# Fitting a minibinder to a cichlid CARD domain

This site on a CARD domain-containing protein from cichlid fish (Cichlidae) poses a mixed chemical problem. Hydrophobic side chains lie among acids, bases and hydroxyl groups, so a binder covering one kind of surface also meets the others.

Target sequence: TASQQEKLQSRTDFVWRVSKEILTQLLEALVTDRVLNDLEKASIVEGNLVTADKARDLIDTVKKKGGTASRIMIRHLQTIDPTLSSELHLSFEPSINGRRWMDR

The starting design, a helical minibinder of 78 residues: SLLSPEEAIEALFEIERRALREFREDPDADPDEALREVRREMEEVLRQSEDPEAVRESAERLAEGAGFRLRLMDFLRQ

Structure prediction before any mutation:
Amino acid sequence: TASQQEKLQSRTDFVWRVSKEILTQLLEALVTDRVLNDLEKASIVEGNLVTADKARDLIDTVKKKGGTASRIMIRHLQTIDPTLSSELHLSFEPSINGRRWMDR
Amino acid sequence: SLLSPEEAIEALFEIERRALREFREDPDADPDEALREVRREMEEVLRQSEDPEAVRESAERLAEGAGFRLRLMDFLRQ
């Protein structure tokens, strides 16, 4: 029905806004931790129109800064969006069997 | 027959859900290839829609969200 269509469209808007909010919080956290400076944040935000491309640019930038920067980003991402880590079955404990998410 | 707007939107959600599940289950999957497949499948839903313009923005937003999540999932598993 029209009401069901409106609810589904509202949900697609919500999913899209959540992605933008996660990215915003992540960028702010990385600047606070000095993993990024303000120019790098601006480049990622202003140099990409689409949120997914901003994420790719962010990931590429952080990877070039090294493993410590990547681990900082991972910790923030787990705090900001814990469901993403849960979907991958990541944990802080070493995996005794490895590939826990692969067992599903 | 052609999909109503409600049926089209439900199909778009299923495409996103399946893409994320398949990516999760294949550690060698490339997020950019996965996103290209999502976009292709969503375009097919639009072609099967009785009113593609009514659902185009939803398709674009879901594809963008899927791309965002795929790239973060790829990063997290490295």
């Amino acid at each position: 029905t029209a009401s069901q269509q409106e609810k589904l469209q509202s949900r697609t808007d919500f999913v899209w806004r959540v992605s933008k909010e996660i990215l915003t919080q992540l960028l702010e956290a990385l600047v606070t931790d000095r993993v990024l400076n303000d120019l790098e944040k601006a480049s990622i935000v202003e140099g990409n129109l689409v949120t997914a491309d901003k994420a790719r640019d962010l990931i590429d930038t952080v990877k070039k800064k090294g493993g410590t920067a990547s681990r900082i980003m991972i910790r923030h991402l787990q705090t900001i969006d814990p469901t993403l880590s849960s979907e991958l079955h990541l944990s802080f404990e070493p995996s005794i069997n490895g590939r826990r998410w692969m067992d599903r | 027959s052609l999909l109503s707007p409600e049926e089209a939107i439900e199909a778009l959600f299923e495409i996103e859900r399946r893409a994320l599940r398949e990516f999760r289950e294949d550690p060698d999957a490339d997020p950019d290839e996965a996103l290209r497949e999502v976009r292709r499948e969503m375009e097919e839903v639009l072609r099967q829609s009785e009113d593609p313009e009514a659902v185009r923005e939803s398709a674009e937003r879901l594809a963008e969200g899927a791309g965002f999540r795929l790239r973060l999932m790829d990063f997290l598993r490295q």

Every structure and binding outcome here is computed, not measured. The binder meets the target mainly through its helices 1 and 3. Each round mutates the best design so far, the incumbent, and mutations carry forward only when the variant replaces it.

## Helix 3 and its surroundings

Round 1 tries P5E/L72R. Binder Pro5 rests on target Gln5, and binder Leu72 on target Leu77 and Leu84. The variant is predicted to bind far less strongly than the incumbent. No reliable pose emerges. Putting a charge among leucines is a plausible cause, though P5E may contribute.

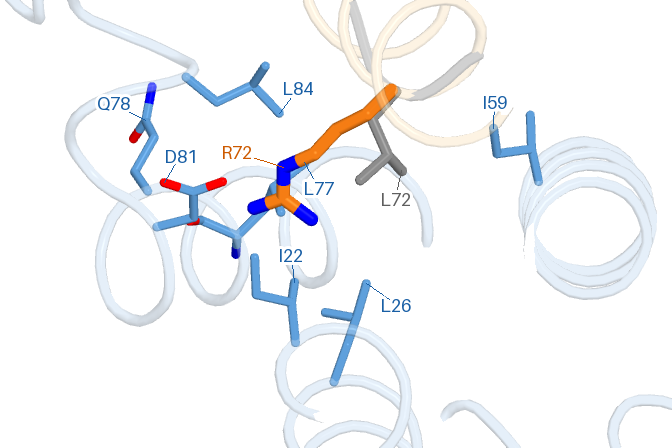
L72R laid onto the earlier pose near target Leu77 and Leu84, with the old side chain gray, the new one orange and target residues blue. Dashes in these pictures mark polar contacts in a single prediction; a bond that most other predictions lack is treated as absent in the text.

Round 2 tries R71Y. Binder Arg71 hydrogen-bonds to the backbone of target Ala52, pairs with Asp53 and lies against the like-charged Arg56. The model says R71Y strengthens the interface, making this the incumbent. Tyrosine still touches target Ala52 and Arg56, and relief of charge repulsion may outweigh the lost polar bonds here.

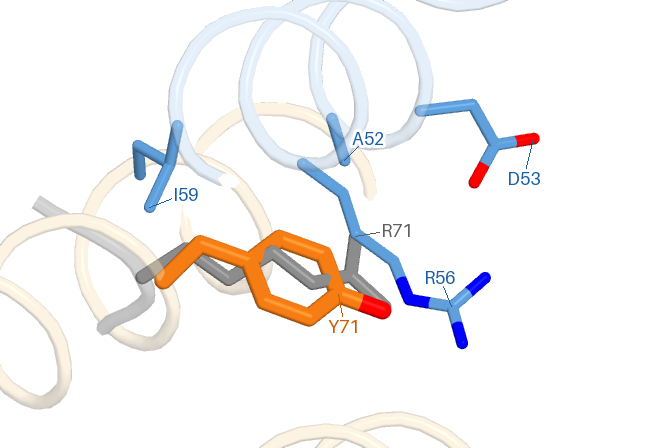
R71Y beside target Ala52, Asp53 and Arg56.

Round 3 tries Y71W/L76M. Binder Tyr71 touches target Ala52 and Arg56, while binder Leu76 meets target Ile74, Leu77, Leu88 and Leu90. The pair is predicted to reduce affinity sharply. Both new side chains keep those partners, and methionine adds target Leu84. Some packing is lost elsewhere, but the contacts hardly explain so large a drop.

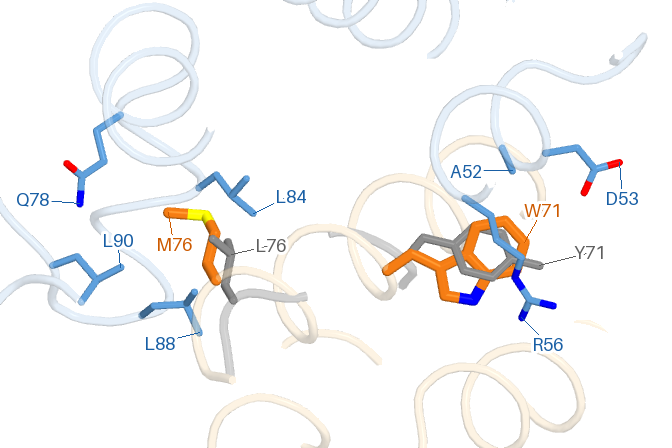
Y71W/L76M with target Ala52, Arg56, Leu84 and Leu88.

Round 4 combines S58N/Y71E/F75H. Binder Ser58 hydrogen-bonds to target Thr12, binder Tyr71 leans on target Ala52 and Arg56, and binder Phe75 sits among target Ile59, Lys63, Ser70, Met73 and Ile74. In silico, these mutations should lower affinity greatly. There is no dependable pose. Histidine may be too polar for that pocket, but its effect is not isolated.

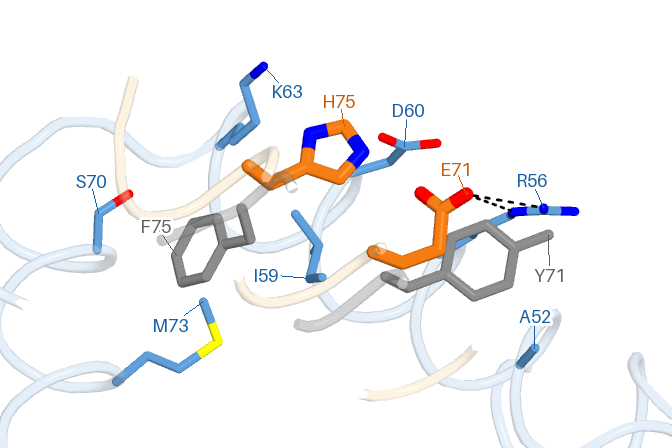
Y71E/F75H near target Arg56, Ile59 and Met73.

Round 5 tries D32R on helix 2, where binder Asp32 forms a salt bridge with target Arg56. Predicted affinity is roughly maintained, and the incumbent stays. Attraction has become a like-charge pairing at little cost, perhaps because water screens these charges.

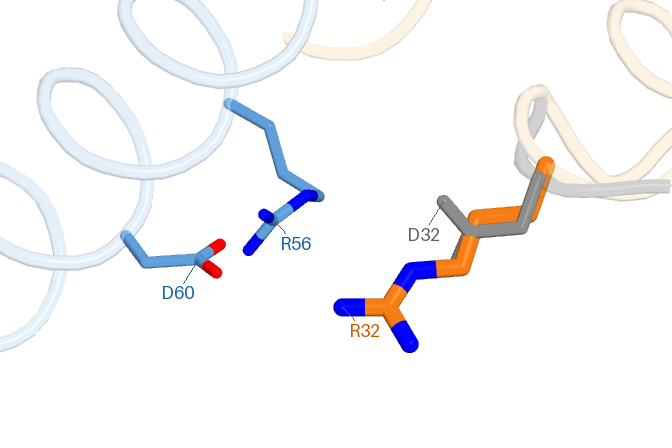
D32R beside target Arg56 and Asp60.

Round 6 tries A54Q/G67M. The backbone of binder Ala54 hydrogen-bonds to target Gln9, and binder Gly67 grazes target Ala52. The model estimates greatly diminished binding and cannot place the binder reliably. Methionine may need room that is unavailable, although either mutation could be responsible.

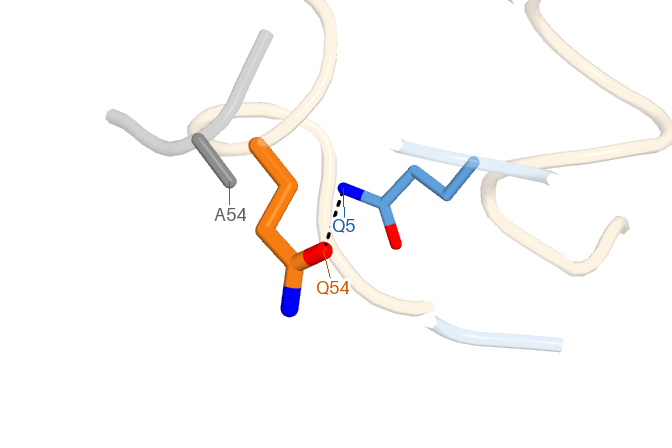
A54Q near target Gln5.

Round 7 tries R69M. Binder Arg69 contacts target Leu84 and forms a salt bridge with Glu87. The variant is expected to bind less strongly than the incumbent. Methionine touches target Leu84 and Leu88, but the extra hydrophobic contact apparently fails to repay the lost charge pair.

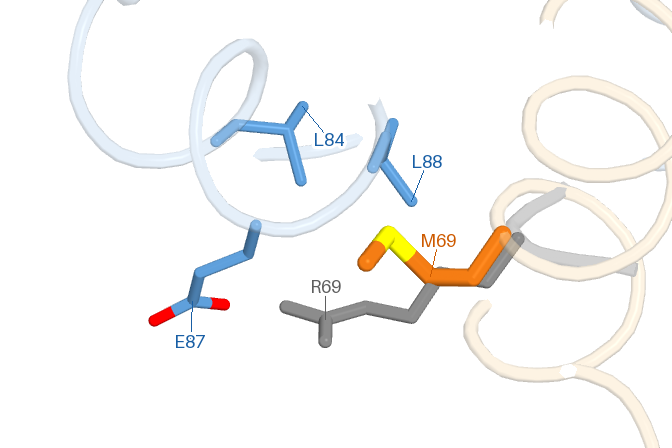
R69M with target Leu84, Glu87 and Leu88.

## Helix 1 and the hydrophobic face of helix 3

Round 8 tries I9T/L72W. Binder Ile9, on helix 1, lies against target Leu8 and Gln9, and binder Leu72 against target Leu77 and Leu88. The model says the pair weakens the interface severely. Threonine keeps only target Leu8, tryptophan adds target Leu26, Ile59 and Met73, and binder Ser58 loses its hydrogen bond. The bulky ring may disturb the helix's seating, or the thinner packing of threonine may be costly.

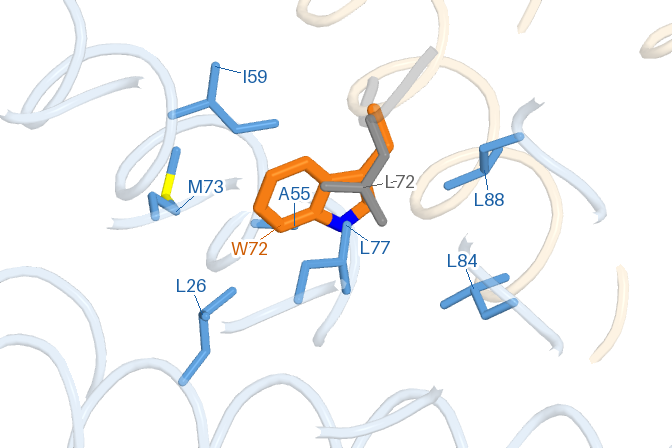
L72W among target Leu26, Ile59, Met73 and Leu77.

Round 9 tries I9T/F75Y, changing the same isoleucine and the phenylalanine lodged by target Ile59 and Ile74. Compared with the incumbent, this is predicted to reduce affinity greatly. No trustworthy pose results. Burying a hydroxyl could be expensive, but I9T, shared with the previous round, could explain both losses.

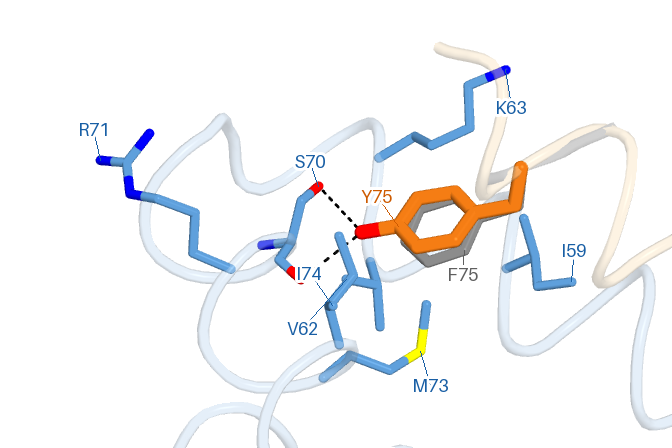
F75Y among target Ile59, Lys63, Ser70 and Ile74.

Round 10 combines I9N/G67Y/F68G. Binder Ile9 touches target Leu8 and Gln9, binder Gly67 skims target Ala52, and binder Phe68 covers target Ser19, Ile22 and Ala55. In silico, affinity should fall steeply. The pose is uncertain. Removing hydrophobic side chains and crowding a glycine site are both plausible causes.

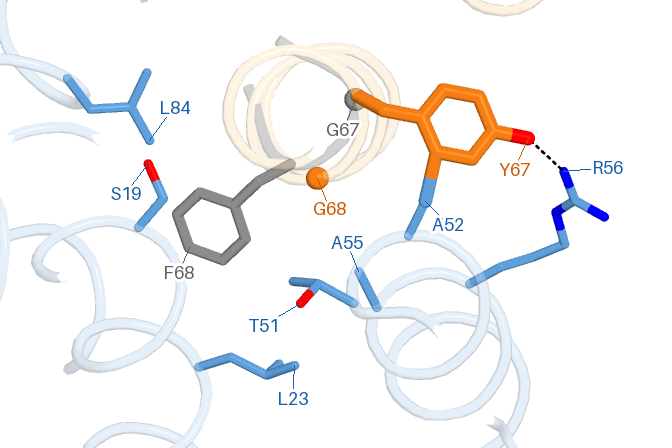
G67Y/F68G near target Ser19, Ala52 and Ala55.

## Polar contacts and their neighbours

Round 11 combines E10A/R24K/R61M. Binder Glu10 touches target Leu8, and binder Arg24 hydrogen-bonds to target His89 and the Glu87 backbone. Binder Arg61 lies on target Trp16 and forms a salt bridge with Asp13. Computed affinity decreases sharply. Alanine scarcely reaches target Leu8, lysine finds no steady partner, and methionine keeps the packing without the salt bridge. Any of these losses may matter.

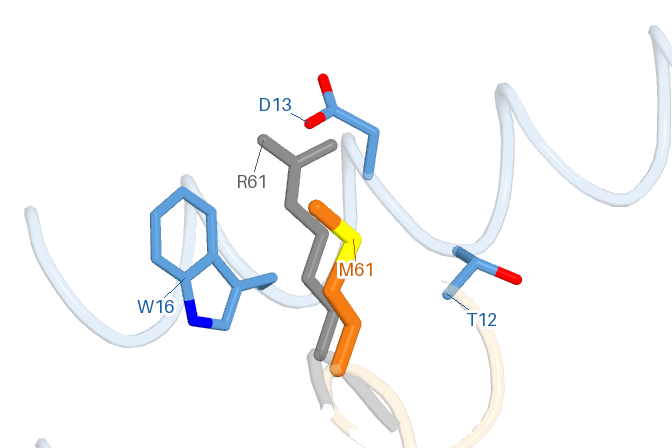
R61M beside target Thr12, Asp13 and Trp16.

Round 12 tries R61K/E64N. Binder Arg61 engages target Asp13 and Trp16, while binder Glu64 hydrogen-bonds to target Trp16 and Thr51. The model estimates much diminished binding, with no reliable pose. Lysine preserves the positive charge, so suspicion leans toward asparagine, a weaker hydrogen-bond acceptor than a carboxylate, though the effects are not separated.

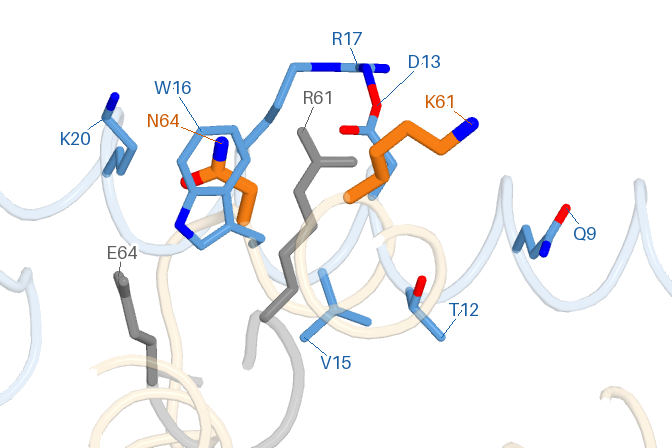
R61K/E64N laid onto the earlier pose near target Asp13 and Trp16.

Round 13 combines E6N/R17W/R24H on helix 1. Binder Glu6 touches target Gln4 and Leu8, binder Arg17 sits near target Arg11, and binder Arg24 bonds to target Glu87 and His89. The variant is predicted to bind far less strongly than the incumbent. Without a dependable pose, contacts cannot say why.

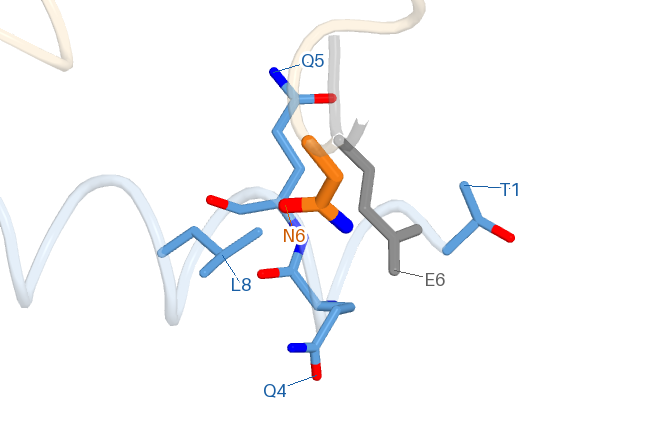
E6N laid onto the earlier pose near target Thr1, Gln4 and Leu8.

Round 14 combines R24A/R69F/M73L. Binder Arg24 bonds to target Glu87 and His89, binder Arg69 pairs with that same glutamate, and binder Met73 touches target Leu88. The model says the interface weakens greatly. Alanine meets target Leu90, phenylalanine Leu84 and Leu88, and leucine Leu88 and Leu90. The lost salt bridge probably contributes, as with R69M, but binder Ser58 also loses its hydrogen bond.

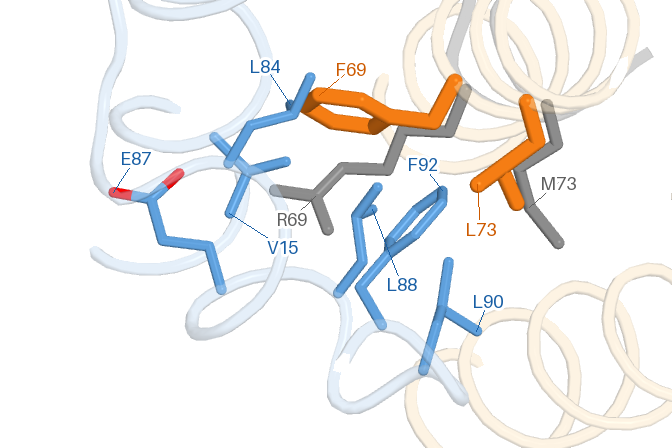
R69F/M73L with target Leu84, Glu87, Leu88 and Leu90.

Round 15 combines R24A/R61K/G65A. Binder Arg24 bonds to target Glu87 and His89, binder Arg61 engages target Asp13 and Trp16, and binder Gly65 brushes target Ser19. The set is predicted to enhance affinity greatly, and it joins Tyr71 in the new incumbent. Binder Ala24 gives up the hydrogen bonds, lysine keeps the salt bridge, and binder Ala65 lightly touches target Val15, Trp16 and Ser19. Binder Arg69 also gains a hydrogen bond to target Thr83. Alanine favors helices more than glycine does and may steady helix 3, but no single mutation can take the credit.

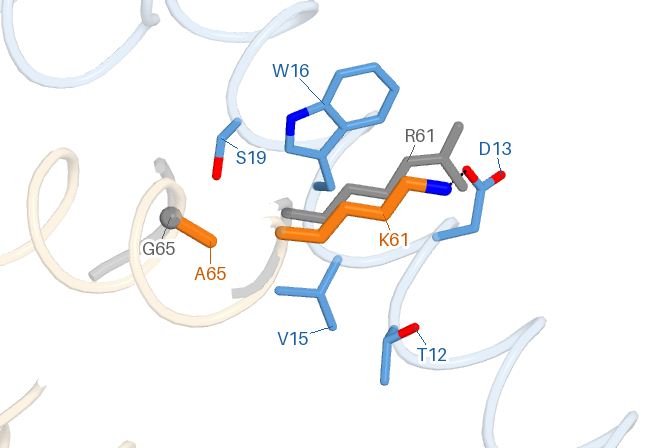
R61K/G65A with target Asp13, Val15, Trp16 and Ser19.

Round 16 tries E64D/Y71R. Binder Glu64 hydrogen-bonds to target Trp16 and Thr51, and binder Tyr71 rests on target Ala52 and Arg56. In silico, the pair should raise affinity, and it becomes the incumbent. Aspartate bonds to target Trp16 and the backbones of Thr51 and Ala52. The restored arginine regains its bonds to target Ala52 and Asp53, while binder Asp32 loses its salt bridge. Since tyrosine outranks arginine in round 2, the gain may come from the shorter acid, or from surroundings that now suit arginine.

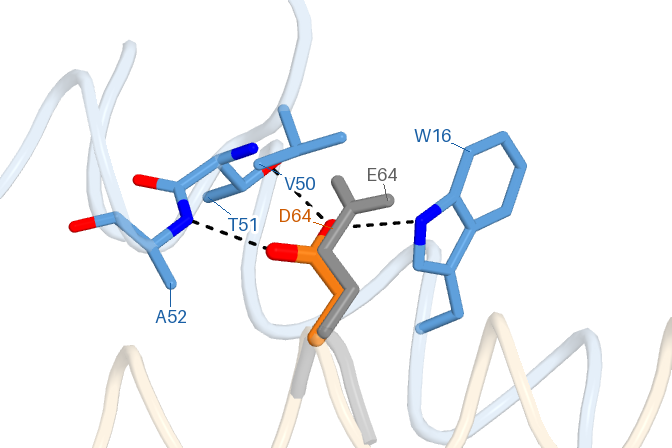
E64D with target Trp16, Val50, Thr51 and Ala52.

Round 17 combines A24E/L62F/F75R. Binder Ala24 touches target Leu88, binder Leu62 meets target Thr12 and Val15, and binder Phe75 fills the pocket by target Ile59 and Ile74. Modelled affinity decreases greatly. Glutamate has no lasting contact, phenylalanine keeps only target Thr12, and arginine bonds to target Ser70 but lies near the positive Lys63. The binder shifts and picks up target Trp101. A charge in that mostly hydrophobic pocket is one likely contributor.

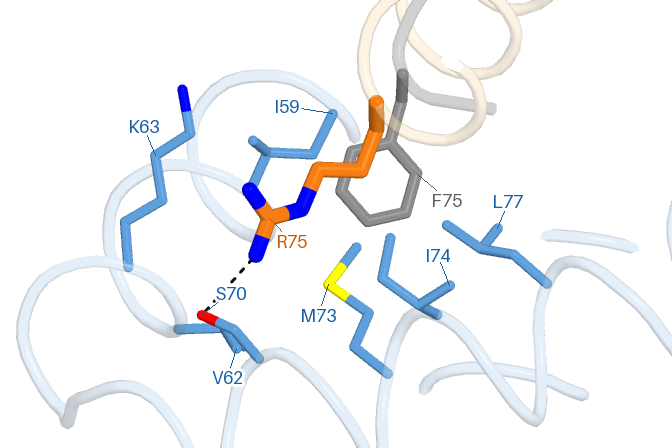
F75R among target Ile59, Lys63, Ser70 and Ile74.

## The whole interface

The best design is that of round 16, which differs from the start by R24A/R61K/E64D/G65A. It is predicted to bind far more strongly than the start, with a confidently modelled interface.

Its sequence: SLLSPEEAIEALFEIERRALREFAEDPDADPDEALREVRREMEEVLRQSEDPEAVRESAEKLADAAGFRLRLMDFLRQ

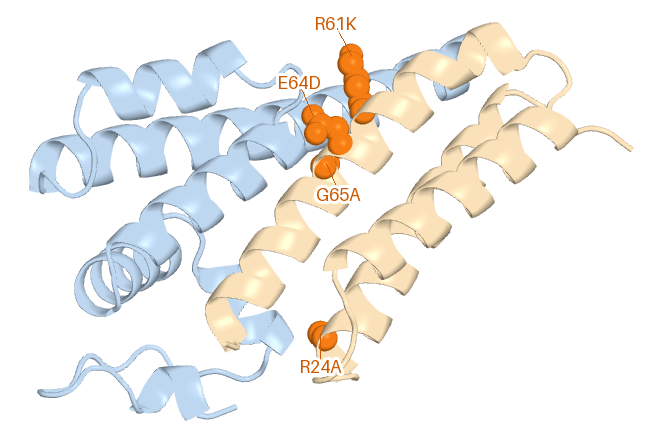
The final complex, with the target pale blue, the binder pale orange and side chains that differ from the start as orange spheres.

The predictions favor a hydrophobic face on binder helix 3, made of Phe68, Leu72, Met73, Phe75 and Leu76, supported by Ile9 and Phe13 on helix 1. Around it they favor matched polar groups: a binder hydroxyl at 58 for target Thr12, a cation at 61 for target Asp13, a carboxylate at 64 for target Trp16 and the nearby backbone, and arginine at 69 for target Asp81 and Glu87. Alanine suits binder positions 24 and 65 in the best combination, while 71 takes tyrosine or arginine depending on context.

They disfavor trading binder Arg69 for a hydrophobic residue, and they rank variants poorly that neutralize 61 or 64, make 9 polar, or bring charge, polarity or extra bulk to 72 or 75. Apart from R69M, those warnings rest on combined mutations, so each is less certain for any one position.